# Fitting a minibinder to a mixed polar and nonpolar site on a DUF6933 domain

A surface that mixes oily side chains, charges and exposed loop backbone poses a chemical dilemma. Covering its nonpolar parts releases water favorably, but every polar group buried along the way needs a new partner. The target here, a DUF6933 domain-containing protein from Eggerthellaceae, presented such a surface to a 72-residue minibinder.

Target sequence: MEIGLTDGLRKFAKMKPLPAAAETGPFFCWDANRVDVGGRKLLIVSNASNRLCAVSRMKGSDWAKIEAIAPQLIADAMMTGGASYEDYLAYMGAAGGISLSKTHGKKPLGCLSEIGNFLLPGEIDMGETIQLRLMERLNSEWICHCPTRRDYGRPCEWLAEDLAERGLRR

Starting binder: MSRYLRPGFTDEEAAILDALDRLERALRRKNGGRNLLANFDKLSPEDAAFYRAIMDAKQAVRFQHYQRRKAE

Predicted starting complex, target first:
Amino acid sequence: MEIGLTDGLRKFAKMKPLPAAAETGPFFCWDANRVDVGGRKLLIVSNASNRLCAVSRMKGSDWAKIEAIAPQLIADAMMTGGASYEDYLAYMGAAGGISLSKTHGKKPLGCLSEIGNFLLPGEIDMGETIQLRLMERLNSEWICHCPTRRDYGRPCEWLAEDLAERGLRR
Amino acid sequence: MSRYLRPGFTDEEAAILDALDRLERALRRKNGGRNLLANFDKLSPEDAAFYRAIMDAKQAVRFQHYQRRKAE
Repeated sequence: MEIGLTDGLRKFAKMKPLPAAAETGPFFCWDANRVDVGGRKLLIVSNASNRLCAVSRMKGSDWAKIEAIAPQLIADAMMTGGASYEDYLAYMGAAGGISLSKTHGKKPLGCLSEIGNFLLPGEIDMGETIQLRLMERLNSEWICHCPTRRDYGRPCEWLAEDLAERGLRR
Repeated sequence: MSRYLRPGFTDEEAAILDALDRLERALRRKNGGRNLLANFDKLSPEDAAFYRAIMDAKQAVRFQHYQRRKAE
């Protein structure tokens, strides 16, 4: 899978310039941004095909480790979207490895901005790093827009469609 | 033309969402043009409640649209 970082996130994490996005299958494309919510810094990651969202609080040292953190965070996001751990393992097998790139275009940037606008300080669990309750809301409860979809919908429904279409879930 | 018409919101739904976007921008101007979310802890209790109400109203319209489209 390929994870596109916004320029702002890359610079904040003090990373070298990243290669242009090379992955063309939206289901294997994710894009990430940093969002400030009431003085707290969150990592958000979103899937280009289904809008599934991962959200985590990040410590200063964690920002350099996005590639190492992403697999667990995406697994948690997929489970909040109704996938099993077996579905996640099948997805990872189909996706191959993890790489970082520039973002997958303007439409993913718009999605990250919309996700950021719905994160409220009172909904952030200060006792947890990984924001499971917030991801449940974003992935299984809220109605959102995804550029690859005809209509507003729920990420959990689109995730199920993507998994089924690729034979990764029955 | 409203950006909400393209995904198939009704004229009325789109008008409500556009109005909520305008209210959010006005609230931002009232608070010095700053990002409301990043500065949420600095908002008055009234403005924080108003921002939450705007976001909740947007979700209510999206949910009504979603339910209508599933019944079609």

All structures and binding effects described here were computed, and none was measured. Each candidate made two changes to the reference, the best binder up to that point. The first reference was the starting design, which had no reliably predicted position on the target.

## The binder's third helix and the preceding loop

The first candidate changed Arg52 to Lys and Arg62 to Lys, and computed binding went down. Both helix 3 positions kept their positive charge. Neither design settled convincingly on the target, so contacts could not explain the difference.

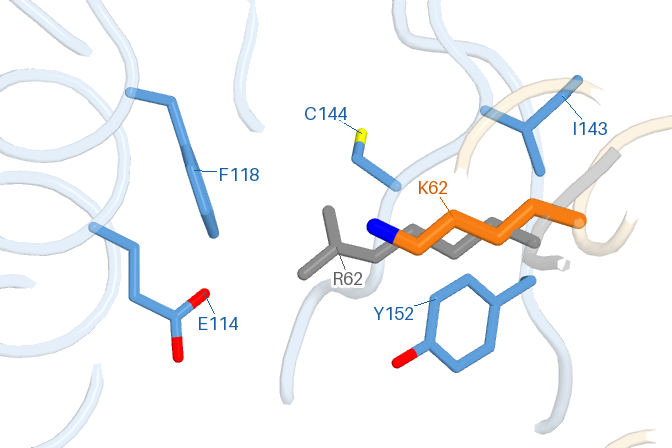
Arg62 to Lys near target Phe118, Ile143 and Tyr152, with the old side chain gray, the new one orange and target residues blue. In every panel, a dashed line is a polar contact in that particular model; the text goes by what most predictions agree on, which may be fewer bonds.

With Met55 to Gln and Arg62 to His, predicted binding was reduced. Helix 3 lost a nonpolar side chain and a long cation, but placement remained too uncertain to interpret.

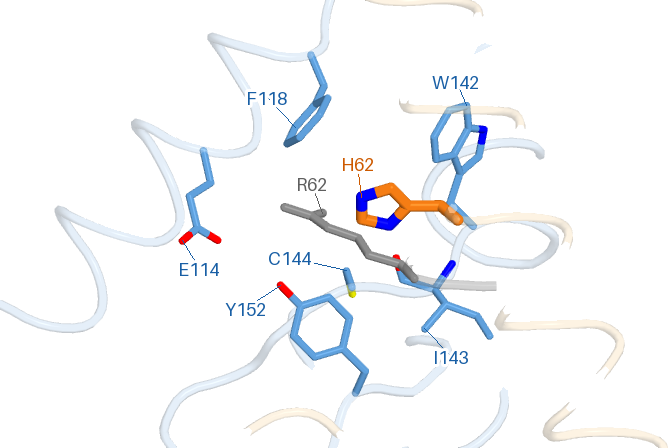
Arg62 to His near target Phe118, Trp142, Ile143 and Tyr152.

Phe40 to Met in the loop, together with Gln59 to Tyr in helix 3, gave what was expected to be a weaker binder. Again there were no trustworthy contacts to compare, and the starting design remained the reference.

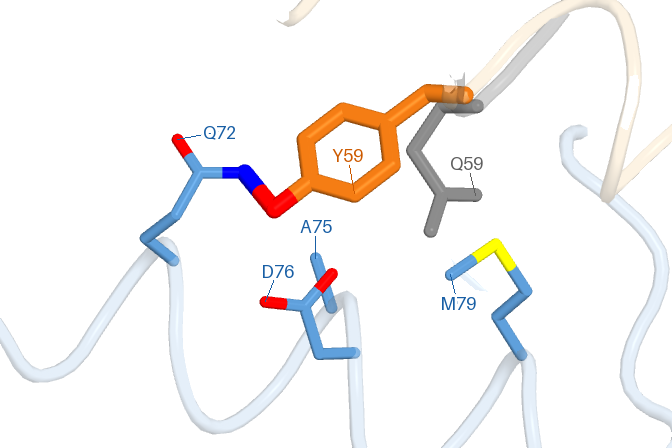
Gln59 to Tyr near target Gln72, Ala75, Asp76 and Met79, with the old binder overlaid on the new pose.

Leu36 to Lys and Arg62 to Met came next, and computed binding rose sharply. A well-defined complex appeared, with Met62 against target Ile143 and Tyr152, while Lys36 in the loop only grazed target Ser113. Methionine is flexible and uncharged, so it plausibly suited this nonpolar patch better than Arg, Lys or His, although its effect was not separated from that of Lys36. This candidate became the reference.

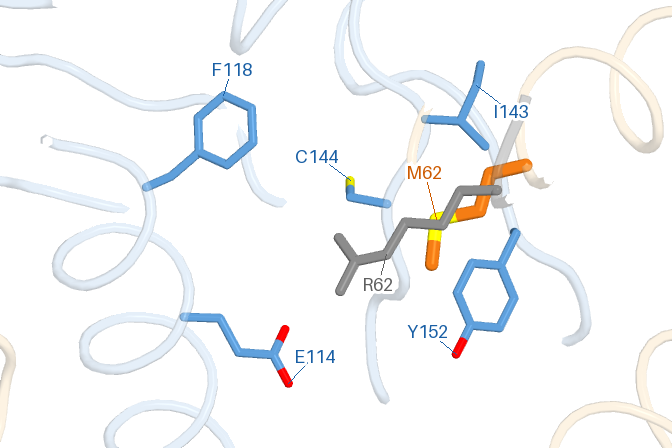
Arg62 to Met near target Phe118, Ile143 and Tyr152.

## Contacts around target Asn117 and Ile143

After Arg28 to Met and Gln59 to Leu, predicted binding was greatly reduced. Arg28, in helix 2, had hydrogen-bonded to target Asn117. Gln59 had lain against target Phe118, Trp142 and Ile143 while hydrogen-bonding to the Ile143 backbone. Neither new side chain could form such bonds, and the complex was no longer well defined.

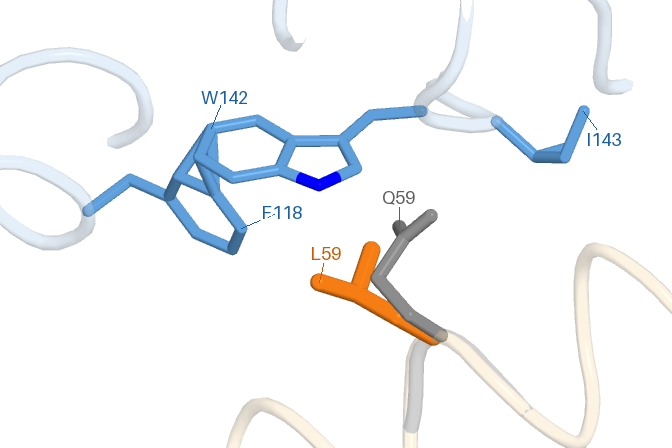
Gln59 to Leu beside target Phe118, Trp142 and Ile143, with the candidate overlaid on the earlier pose.

A candidate combining Lys36 to Leu with Asp41 to Gln was expected to be a much weaker binder. It lost its defined placement despite retaining Met62. Asp41, in the loop, had touched target Val37 and hydrogen-bonded to the backbone of target Gly38, a fit that the longer, neutral glutamine may have missed. Lys36 could also have mattered more than its faint contact suggested.

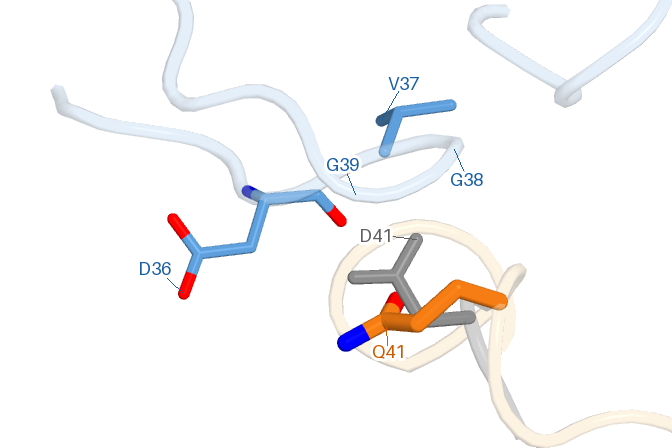
Asp41 to Gln beside target Asp36, Val37, Gly38 and Gly39, with the candidate overlaid on the earlier pose.

Leu37 to Glu, paired with Gln59 to Leu, sent computed binding steeply down. The binder again lacked a reliable position. Leu37 had made no consistent target contact, so suspicion fell on the repeated removal of Gln59, which could leave target backbone buried without a partner. Harm from the new glutamate could not be excluded.

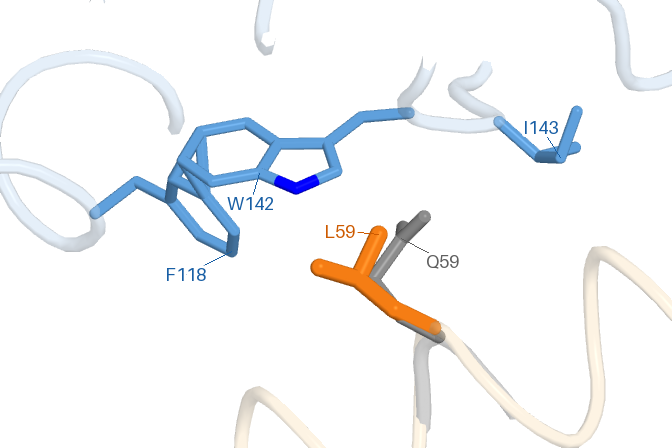
Gln59 to Leu beside target Phe118, Trp142 and Ile143, with this candidate superimposed on the earlier pose.

Predicted binding was greatly reduced by Arg52 to Leu with Tyr66 to Trp. Arg52 had rested on target Leu120 and formed a salt bridge with target Glu123. Tyr66, further along helix 3, had contacted target Ile143, Arg154 and Glu157, hydrogen-bonding to the last. Losing the charge pair, adding a bulkier ring, or both might explain why the placement became uncertain.

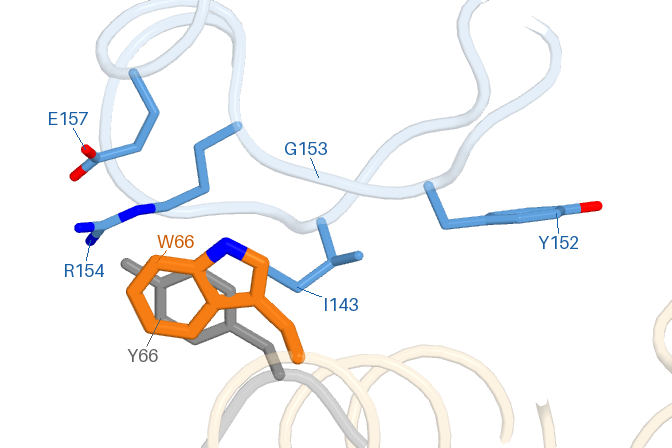
Tyr66 to Trp near target Ile143, Tyr152, Arg154 and Glu157.

When Leu37 to Met accompanied Lys70 to Pro, computed binding went down. Met37 gained contacts with target Asn33, Leu112 and Ser113, but the salt bridge from Lys70 to target Glu157 disappeared. Proline also lacks the backbone NH that a helix uses, so it may have disturbed the end of helix 3. None of these changes was carried forward.

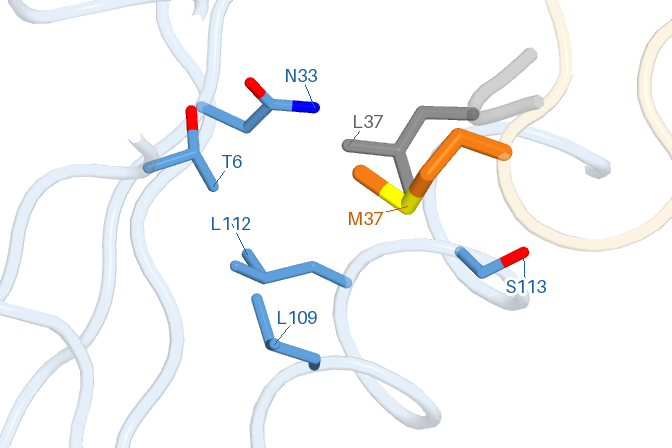
Leu37 to Met near target Asn33, Leu112 and Ser113.

## The surface around target Leu120

Tyr51 to Val and Arg69 to Ala, both in helix 3, left predicted binding essentially unchanged. Tyr51 had covered target Asn117 and Leu120, whereas the smaller valine reached only Leu120. Alanine gave up the salt bridge to target Asp151. Those contacts may have been dispensable, or offset by new ones such as a hydrogen bond from Arg28 to the target Asn117 backbone. The reference stayed.

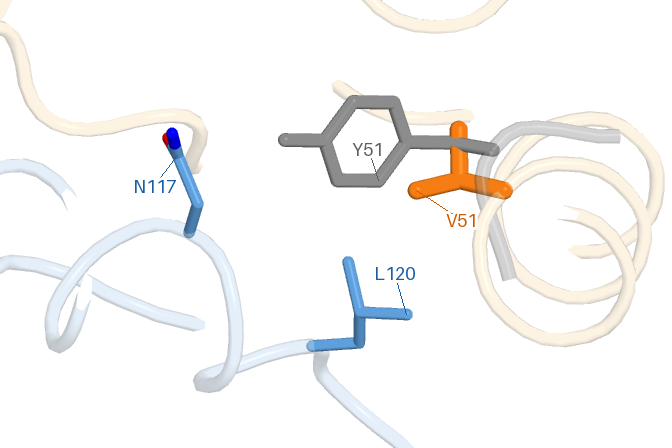
Tyr51 to Val beside target Asn117 and Leu120.

The candidate with Tyr4 to Gln and Tyr51 to Glu was expected to bind far more weakly. In helix 1, Gln4 lost the contact Tyr4 had made with target Tyr152, and binder Pro7 lost touch with that ring too. Glu51 still met target Leu120, but placed a negative charge against a nonpolar side chain. Since valine had been tolerated there, the charge or the loss of Tyr4 seemed likelier causes than removal of the ring at 51.

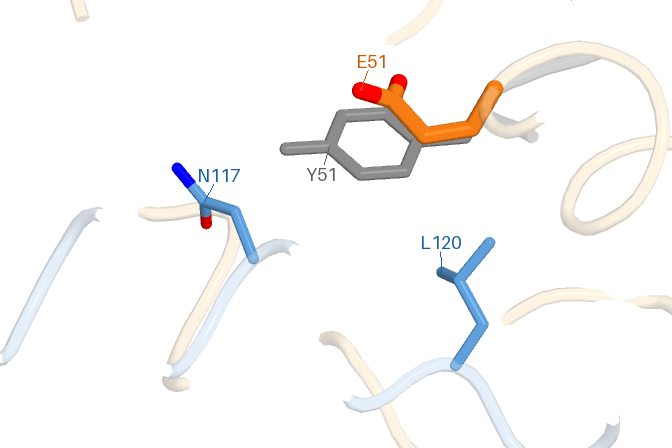
Tyr51 to Glu beside target Asn117 and Leu120.

Computed binding held about level with Tyr51 to His and Arg69 to Ala. Histidine kept the contact with target Leu120 and hydrogen-bonded to the target Asn117 backbone. The salt bridge to target Asp151 was again lost without a net penalty, suggesting that it contributed little. Neither change was kept.

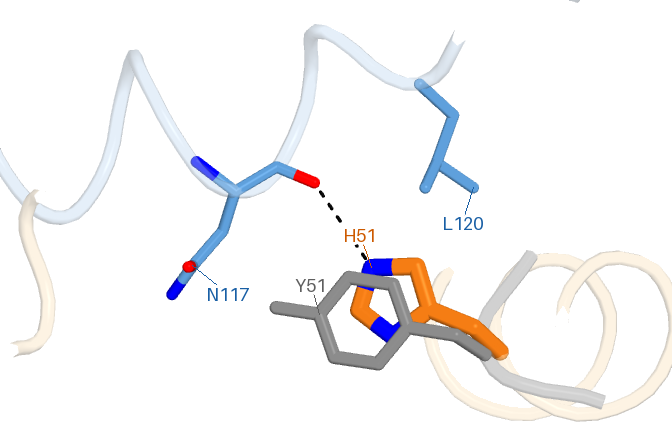
Tyr51 to His beside target Asn117 and Leu120.

Arg3 to His with Leu37 to Tyr made little difference to predicted binding. Position 3, in helix 1, had no lasting target contact before or after. Tyr37 reached target Ser113, while binder Phe40 lost contact with target Asn117, perhaps an even trade. The reference was retained.

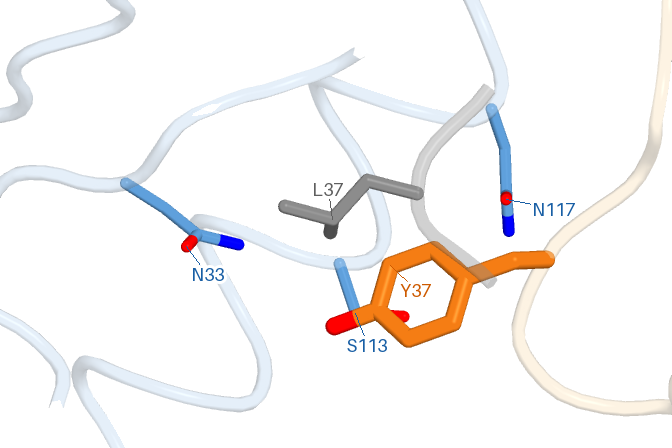
Leu37 to Tyr near target Asn33, Ser113 and Asn117, with the old binder overlaid on the new pose.

With Arg28 to Phe and Phe40 to Lys, predicted binding was improved. Phe28 lay against target Asn117, replacing the arginine's hydrogen bond. Phe40 had touched target Asn117 and Leu120; Lys40 instead ran alongside target Val37 and Leu119 and hydrogen-bonded to the backbone of Gly116 and Leu119. Lysine offers a hydrocarbon stem and an amine for backbone carbonyls, which may suit this spot, though the gain belonged to the pair. Both changes entered the reference.

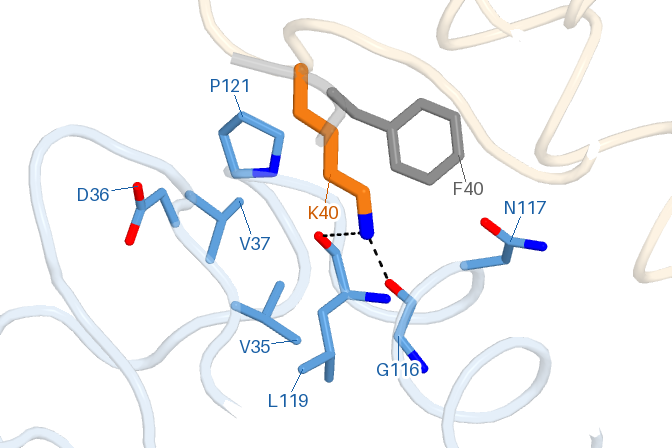
Phe40 to Lys among target Val37, Gly116, Asn117, Leu119 and Pro121.

## The patch around target Tyr152

Asn35 to Lys and Tyr66 to Met produced no appreciable shift in computed binding, and were not adopted. In the loop, Asn35 had made a backbone-mediated hydrogen bond with target Asn117, which Lys35 merely brushed. Met66 dropped the tyrosine's contacts with target Arg154 and Glu157 but touched Ile143, Tyr152 and Gly153. Nonpolar contact apparently could stand in for the hydrogen bond to Glu157.

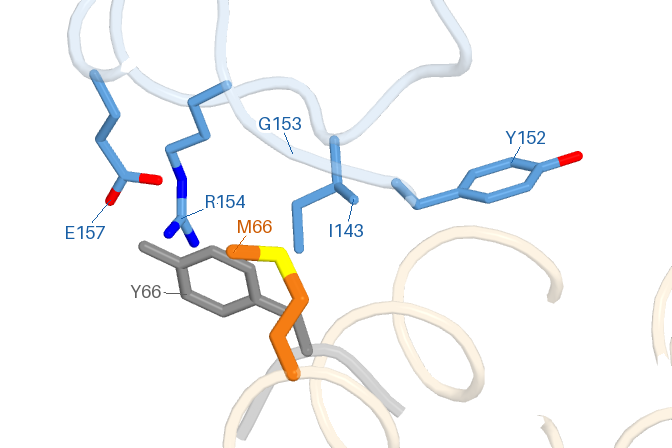
Tyr66 to Met near target Ile143, Tyr152, Gly153 and Glu157.

Pro7 to His and Tyr66 to Leu yielded what was expected to be a stronger binder. Pro7 had touched target Asp151 and Tyr152. His7 lay against target His145 and Tyr152 and added a hydrogen bond to the Arg150 backbone, something proline cannot donate. Leu66 contacted only target Ile143, which binder Phe63 also regained, while Lys70 lost its salt bridge to target Glu157. The histidine's added contacts and a snugger fit around Ile143 were both plausible contributors. This candidate became the reference.

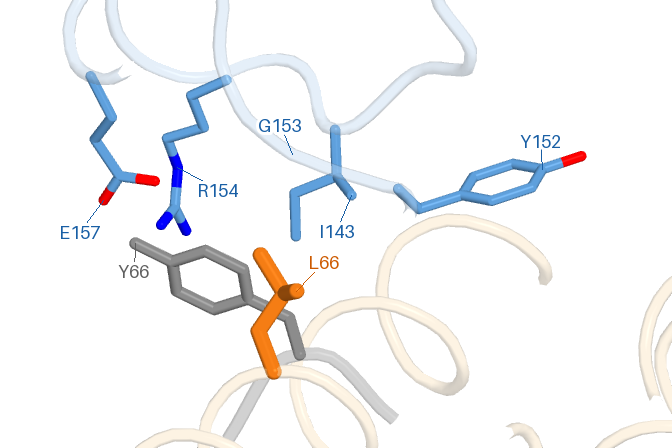
Tyr66 to Leu near target Ile143, Tyr152, Gly153 and Glu157.

## The whole interface

That last candidate was the best overall, with a confidently modelled interface and far better predicted binding than the start. It carried six changes: Pro7 to His, Arg28 to Phe, Leu36 to Lys, Phe40 to Lys, Arg62 to Met and Tyr66 to Leu.

Final binder: MSRYLRHGFTDEEAAILDALDRLERALFRKNGGRNKLANKDKLSPEDAAFYRAIMDAKQAVMFQHLQRRKAE

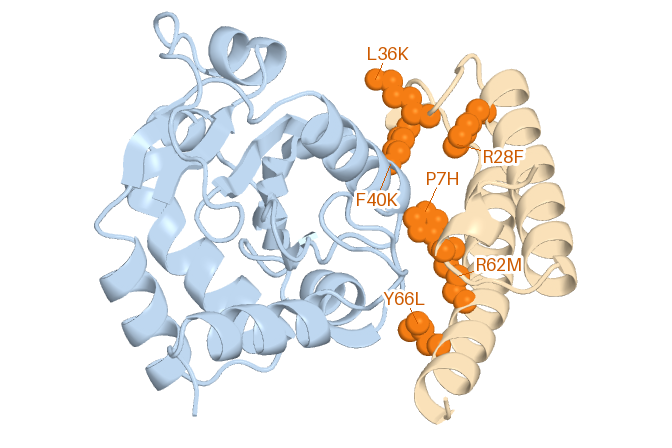
The final complex, with the target pale blue, the binder pale orange and side chains differing from the start as orange spheres.

The predictions favored nonpolar cover for target Phe118, Trp142, Ile143 and Tyr152, supplied by binder Met55, Met62, Phe63 and Leu66, with Tyr4, His7 and Phe9 gathered around Tyr152. They also favored polar side chains that reach target backbone: Gln59 to Ile143, Lys40 to Gly116 and Leu119, Asp41 to Gly38 and Gly39, and His7 to Arg150. Binder Phe28 covered target Asn117, and Arg52 paired with target Glu123. Lys36 was worth retaining, though its contacts did not explain why.

Position 51 accepted Tyr, Val or His against target Leu120, and the outlying salt bridges to target Asp151 and Glu157 appeared expendable. Because changes always came in pairs, the warnings are provisional. The predictions argued most consistently against leucine at binder position 59, and also disfavored basic residues at 62, glutamate at 51, tryptophan at 66, proline at 70, and giving up Tyr4, Asp41 or Arg52.